# Editing a nanobody against dTDP-4-dehydrorhamnose 3,5-epimerase

The target is dTDP-4-dehydrorhamnose 3,5-epimerase from a Desulfobacterales bacterium: MVEISSRFEFTQLPLSGLYLIRRKRMGDGRGYLERLFCGRELTEAGWNGPIAQINQTYTAKAGTIRGMHFQCSPHAEKKLVICLKGKVFDVAIDIRKDSPTFLKWHGEILAPEYANALLIPEGFAHGFQTLTSDVLMLYCHSEFYAPESEAGIRFNDPGVGVHWPIEVADVSERDKKHPLVGRSS

The starting binder is a 125-residue nanobody: QVQLVESGGGSVQAGGSLRLSCAASGTTLLDFVMGWFRQAPGKEREGVAALNALFGPKYYADSVKGRFTVSLDNAKNTVYLQMNSLKPEDTALYYCAASSDLFDLRPRPENYDYWGQGTQVTVSA

Predicted starting complex, target first:
Amino acid sequence: MVEISSRFEFTQLPLSGLYLIRRKRMGDGRGYLERLFCGRELTEAGWNGPIAQINQTYTAKAGTIRGMHFQCSPHAEKKLVICLKGKVFDVAIDIRKDSPTFLKWHGEILAPEYANALLIPEGFAHGFQTLTSDVLMLYCHSEFYAPESEAGIRFNDPGVGVHWPIEVADVSERDKKHPLVGRSS
Amino acid sequence: QVQLVESGGGSVQAGGSLRLSCAASGTTLLDFVMGWFRQAPGKEREGVAALNALFGPKYYADSVKGRFTVSLDNAKNTVYLQMNSLKPEDTALYYCAASSDLFDLRPRPENYDYWGQGTQVTVSA
Repeated sequence: MVEISSRFEFTQLPLSGLYLIRRKRMGDGRGYLERLFCGRELTEAGWNGPIAQINQTYTAKAGTIRGMHFQCSPHAEKKLVICLKGKVFDVAIDIRKDSPTFLKWHGEILAPEYANALLIPEGFAHGFQTLTSDVLMLYCHSEFYAPESEAGIRFNDPGVGVHWPIEVADVSERDKKHPLVGRSS
Repeated sequence: QVQLVESGGGSVQAGGSLRLSCAASGTTLLDFVMGWFRQAPGKEREGVAALNALFGPKYYADSVKGRFTVSLDNAKNTVYLQMNSLKPEDTALYYCAASSDLFDLRPRPENYDYWGQGTQVTVSA
């Protein structure tokens, strides 16, 4: 018998290679099991190879922005981004020079009640705004942290034009100081 | 439009130092990843170092890590390669190049759009 074991639904988003992942929860009145990562199934959405690191962040205040972060090649990374508690507006910016969507962005609301995740390929910058207090985020990274390759784009870069859904309440000093990509001319 | 001019090459004994310069005109360095490449006779051109002038990240080939340093001077629109502890195997024609791909620090020649004419570095035993 062919086993139908897919625990994920994949939606290709308008930016090439960017996927929205929805998890299929299995459960009953006691609760549920959900698969957060599968190295076999996620190849369909472009995740090839192992997880290098898993990180968790806690963010206390609604309206907080973290981002927009990336690592340059050769330490470019894929990320699987999951909201475990609370709700965020999660944003990816295409920074691939040859992409028809270069400097375009896409945002998704991530929350545990949606059982969703954003799978972000290499060549994107990532950030989010918390929409609630007490947010827990989980990240699967395809590459080790490489501080010499780490960079960022300012969250309010007018050349990118991210529309943040609520008033910005807090941003780290580092994230406020990222350069603007549209600064030339 | 973009022109790159290398200078600072020459001859030096092993263990010595040289500083190469690459002056850019027709654009700002901040629009590019600036790369240094070298080519010894009979060999393919190889990447040595790269600098993302806007975002700051740098890359060095394993063969030069700890010995070479890439830097920039925005006021002079010039990138530098400081080469210390030079070895005879560093002997090559050195090129400065610019890539519009601000995401990729890998010094892959096919990703670089503009090239200088090169400056010779010779390291004697």

The target site includes strand residues F70 and E150 to I153, helical E148 and S149, and loop residues C72 to P74, I95, K97, F102 and P179 to V181. The nanobody meets it mainly through CDR2 and CDR3. Numbering runs sequentially along each chain, without an antibody scheme. Every structure and change in binding here is computed, not measured.

## Round 1: S100G/D101N

In the binder's CDR3, S100 grazes target K97 and D101 rests against it. What happens without the hydroxyl and the charge?

Prediction: The pair is expected to reduce affinity. Both new residues only brush K97, and binder F103 loses target F70. Weaker attraction to the lysine or a looser loop could be responsible.

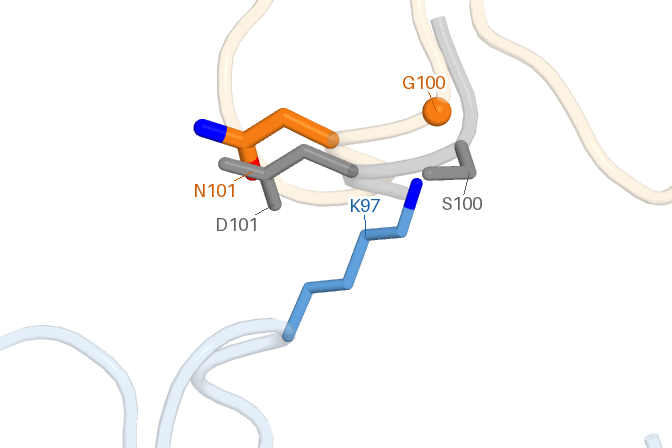
S100G/D101N beside target K97, with old side chains in gray, new ones in orange and target residues in blue. Throughout, dashed lines are the polar contacts of just the one model drawn; some don't hold up in repeat predictions, and the text doesn't count them.

## Round 2: Y59H/P107L

Binder Y59, in CDR2, lies against target P74, while P107 in CDR3 makes no lasting contact. How do a smaller ring and a freer backbone fare?

Prediction: This design comes out ahead and becomes the running best. H59 keeps P74, and L107 stays off the target. Binder F103 gains target F102 and loses C72, A76 and G123. CDR3 may have resettled, though neither edit can be credited alone.

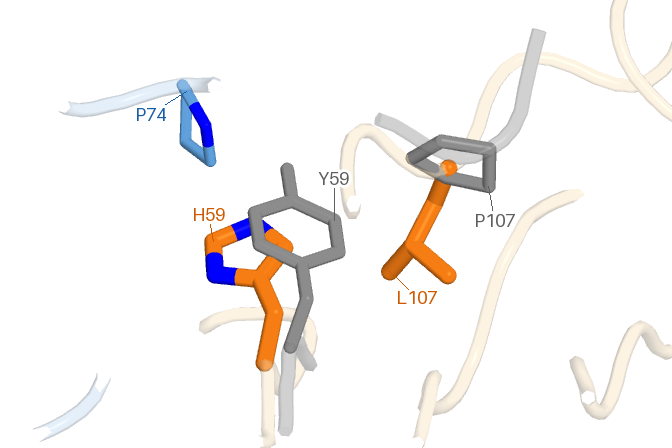
Y59H/P107L, shown with target P74.

## Round 3: P57V/L105A

Binder P57, in CDR2, touches target C72, S149 and A151. L105, in CDR3, covers C72 and forms a backbone hydrogen bond with target S73. Do valine and alanine suit this patch?

Prediction: The edits are predicted to impair binding. A105 keeps the hydrogen bond but loses C72, and V57 loses A151. Binder F55 also leaves target I153, and binder K58 loses a backbone hydrogen bond with target E148. Reduced nonpolar cover over C72 is one possible cause.

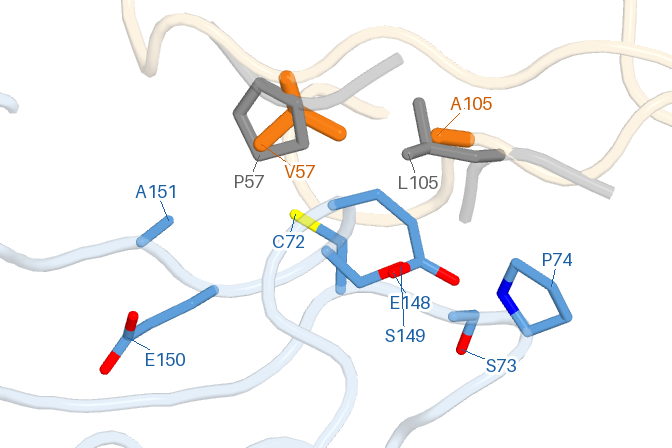
P57V/L105A with target C72 to P74 and E148 to A151.

## Round 4: F55H/D104Q

Binder F55, in CDR2, sits among target F70, A151, I153, P179 and V181. D104, in CDR3, lies against target S73. Can a polar ring and a longer amide stand in?

Prediction: This is expected to be a far weaker binder, with no reliable placement on the target. Histidine plausibly suits the nonpolar pocket poorly, but D104Q may contribute too.

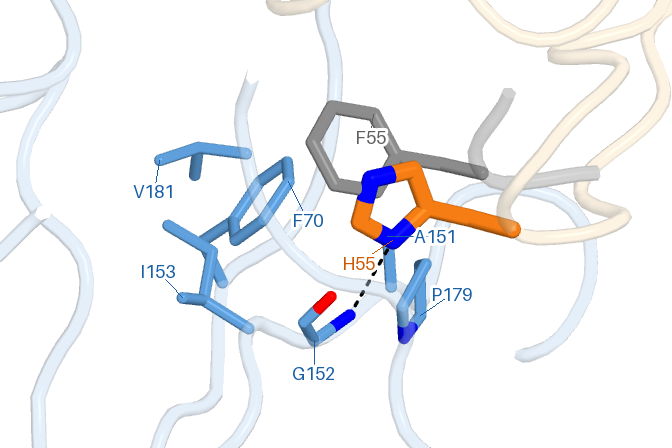
The F55H edit among target F70, A151, G152, I153, P179 and V181.

## Round 5: F55V

Binder F55 alone changes in the pocket lined by target F70, P179 and V181. Is a small nonpolar side chain enough?

Prediction: Valine is expected to reduce affinity sharply, and no dependable complex emerges. Greasiness alone seems insufficient, probably because the pocket needs the reach and flat face of a phenyl ring.

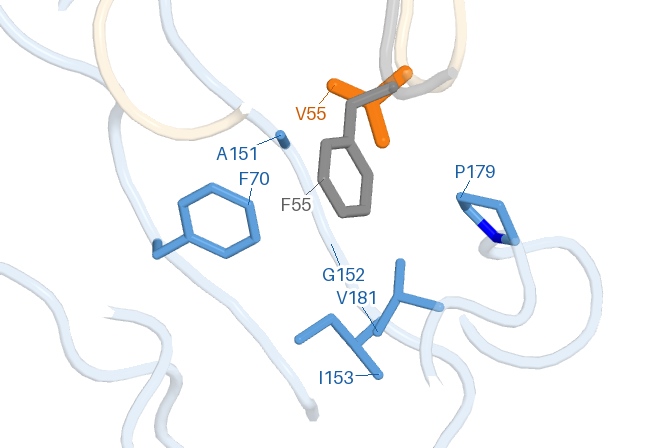
F55V with target F70, A151 to I153, P179 and V181.

## Round 6: D101S/D104S

Binder D101 meets target K97, and D104 meets target S73. Can serines replace both CDR3 aspartates?

Prediction: The design falls far behind in the prediction, and its position on the target is uncertain. The carboxylates may attract K97 or hold the loop in shape, but their separate roles are unresolved.

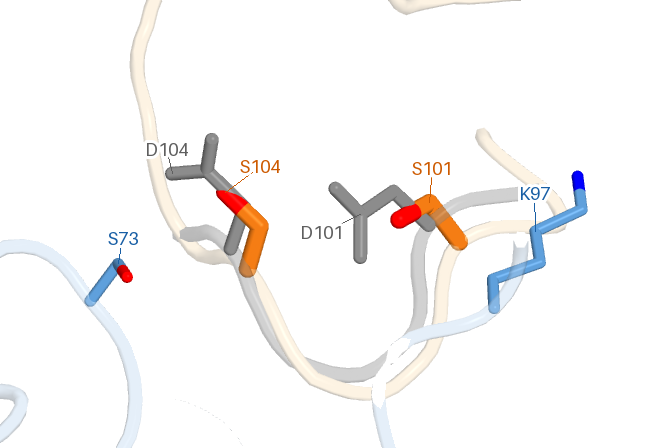
D101S/D104S beside target S73 and K97.

## Round 7: P57V

Binder P57 still touches target C72, S149 and A151. What does valine do here with L105 retained?

Prediction: P57V is expected to enhance affinity, and it joins Y59H/P107L in the running best. V57 touches C72 and S149. The contacts with A151, I153 and E148 that vanished in round 3 vanish again, so contacts do not explain the gain. That round's setback now points to L105A and its lost cover of C72.

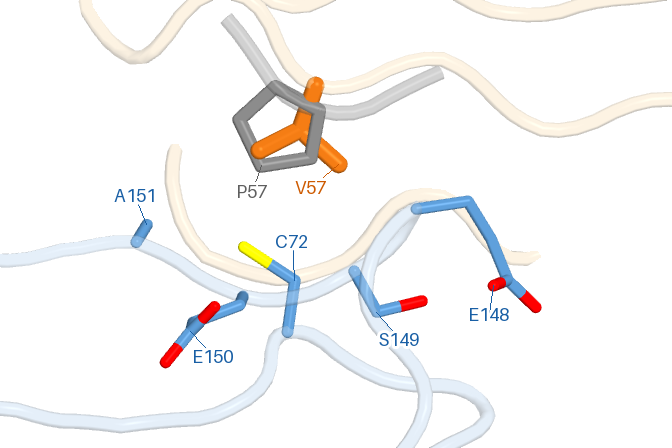
P57V with target C72 and E148 to A151.

## Round 8: D104N

Binder D104 rests against target S73. Does an uncharged side chain of nearly the same shape serve as well?

Prediction: Asparagine is predicted to impair binding, although it still touches S73. The carboxylate itself probably matters, perhaps by stabilizing CDR3. That would also fit the results for designs carrying glutamine or serine here.

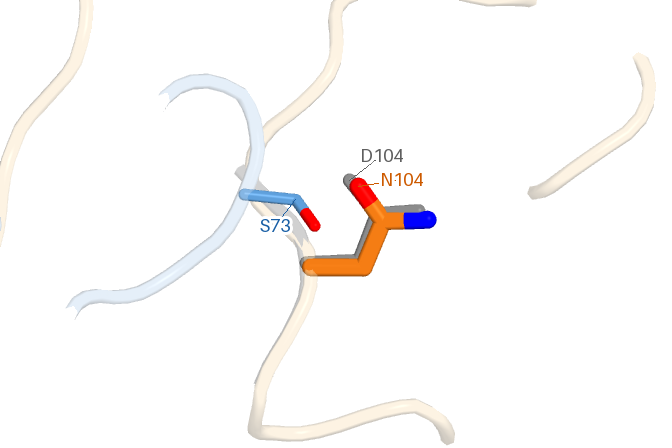
D104N next to target S73.

## Round 9: F55M/F103Y

Binder F55 now contacts target F70, A151, P179 and V181. F103, in CDR3, nestles against target F70, I95 and F102, with a backbone hydrogen bond to S73. Will these nonpolar patches accept a flexible chain and an added hydroxyl?

Prediction: A much weaker binder is expected, and no convincing binding mode appears. Methionine may fill the pocket less well than a rigid ring, though this round cannot separate the edits.

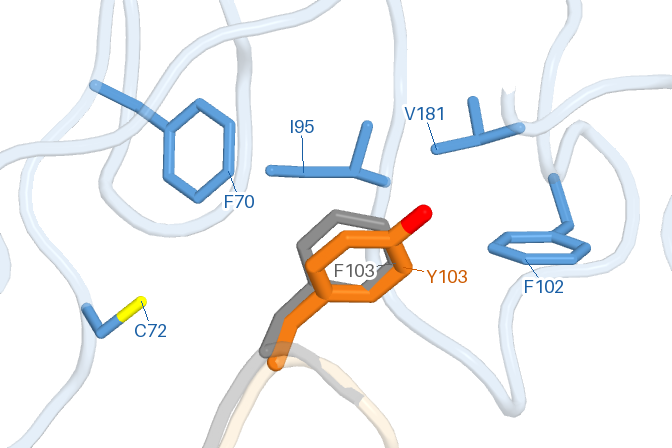
The F103Y edit with target F70, C72, I95, F102 and V181.

## Round 10: S100R/F103Y

Binder S100 skims target K97, while F103 lies against target F70, I95 and F102. How does tyrosine fare with an arginine nearby?

Prediction: Affinity is expected to stay about the same, so the running best stands. Y103 keeps those contacts and the backbone bond to S73, while R100 has no persistent partner on the target. The hydroxyl seems tolerated, which casts suspicion on F55M in round 9.

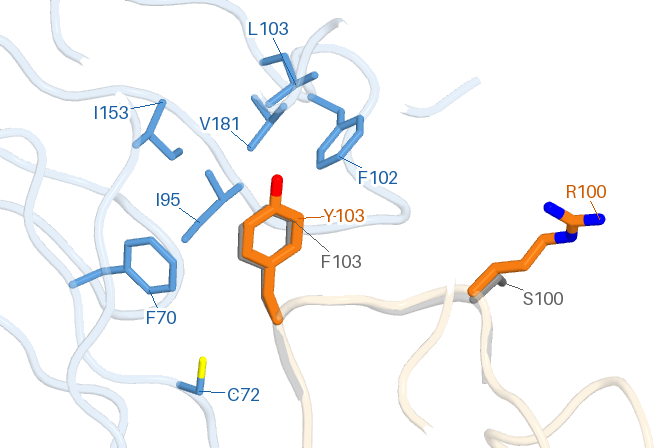
S100R/F103Y with target residues including F70, C72, I95 and F102.

## Round 11: L54F

Binder L54, in CDR2, leans on target P179. What does a larger, aromatic side chain bring?

Prediction: L54F is predicted to impair binding severely, leaving no trustworthy pose. The ring may crowd the target's P179 loop or displace neighbouring binder F55.

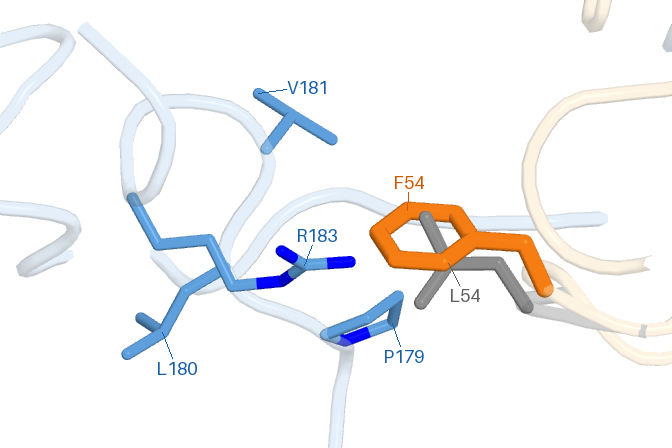
L54F near target P179, L180, V181 and R183.

## Round 12: S100V

Binder S100 makes only light contact with target K97. Is a branched, nonpolar residue a better partner?

Prediction: Valine comes out behind in the prediction, despite fuller contact with K97. Branching may strain the loop. Loss of the hydroxyl is an incomplete explanation, since the design with arginine here held level.

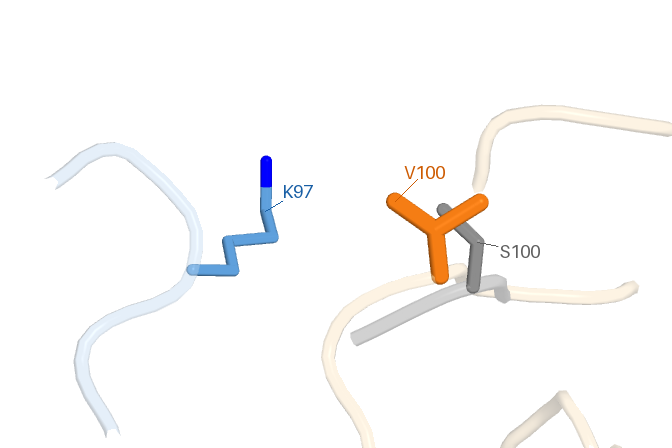
S100V beside target K97.

## Round 13: D31L/F55Y

Binder D31, in CDR1, starts out in a salt bridge with target R183 but now only brushes S185. F55 occupies its pocket between target F70 and V181. What follows from removing a charge and adding a hydroxyl?

Prediction: The pair is expected to reduce affinity greatly, and the complex cannot be modelled with confidence. Burying a hydroxyl in the pocket could be costly, but D31L may share the blame.

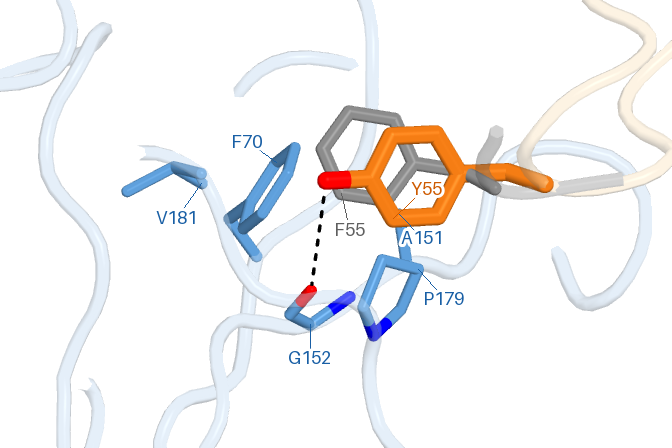
The F55Y edit among target F70, A151, G152, P179 and V181.

## Round 14: F55M/L105Q

Binder F55 touches target F70, A151, P179 and V181, while L105 covers C72 and bonds through its backbone to S73. Can two flexible side chains take over?

Prediction: This design comes out far behind, with no credible pose. Both designs carrying M55 fare alike, which suggests the ring is missed. Glutamine may also be too polar to cover C72 well.

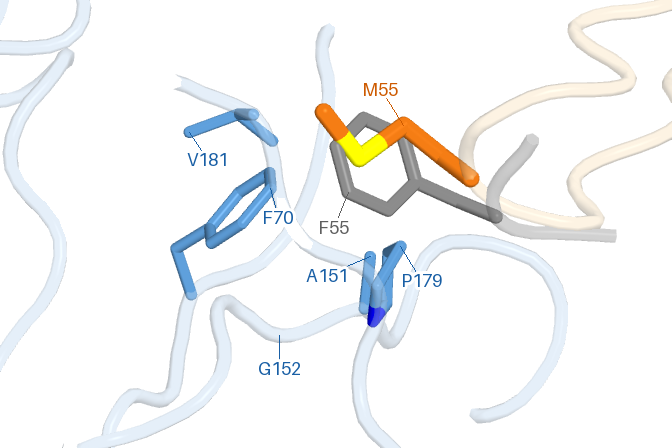
The F55M edit with target F70, A151, G152, P179 and V181.

## Round 15: L30K/L102I

Neither binder L30, in CDR1, nor binder L102, in CDR3, holds a steady contact with the target. Do edits at such positions matter?

Prediction: The design is expected to be a stronger binder and becomes the running best. I102 just reaches target V181, while K30 stays clear. The new contact or a shift in loop shape may help, but neither edit is tested alone.

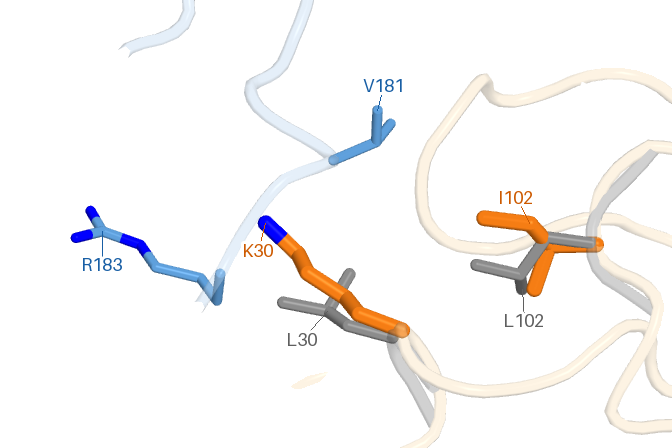
L30K/L102I shown with target V181 and R183.

## The resulting design

The overall best carries L30K/P57V/Y59H/L102I/P107L: QVQLVESGGGSVQAGGSLRLSCAASGTTLKDFVMGWFRQAPGKEREGVAALNALFGVKHYADSVKGRFTVSLDNAKNTVYLQMNSLKPEDTALYYCAASSDIFDLRLRPENYDYWGQGTQVTVSA

It is predicted to bind far better than the starting nanobody, and its modelled interface is moderately confident.

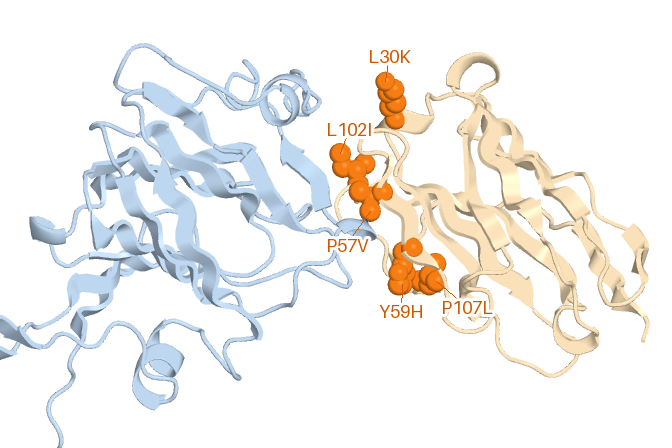
The final complex, with the target in pale blue, the binder in pale orange and side chains that differ from the start as orange spheres.

## What this target wants from a binder

In CDR2, the predictions favor phenylalanine at binder position 55, against target F70, A151, P179 and V181, with leucine at 54 on P179. Every design that changes either falls far behind, though only F55V and L54F are tested alone. Valine is preferred to proline at 57, beside target C72 and S149, and histidine at 59 is compatible with target P74.

In CDR3, they favor an aromatic residue at 103, against target F70, I95 and F102, and leucine at 105 over C72. The backbones of both hydrogen-bond to target S73, while binder R106 lies along S73 and P74. Aspartate is favored at 104 and, less certainly, at 101 beside target K97. Serine suits 100, where it hydrogen-bonds to K97 in the final model.

The predictions argue against replacing the phenyl ring at 55, enlarging 54, shortening 105, neutralizing 104 or putting valine at 100. The gains come from edits around these core positions, and more contact does not always mean stronger predicted binding.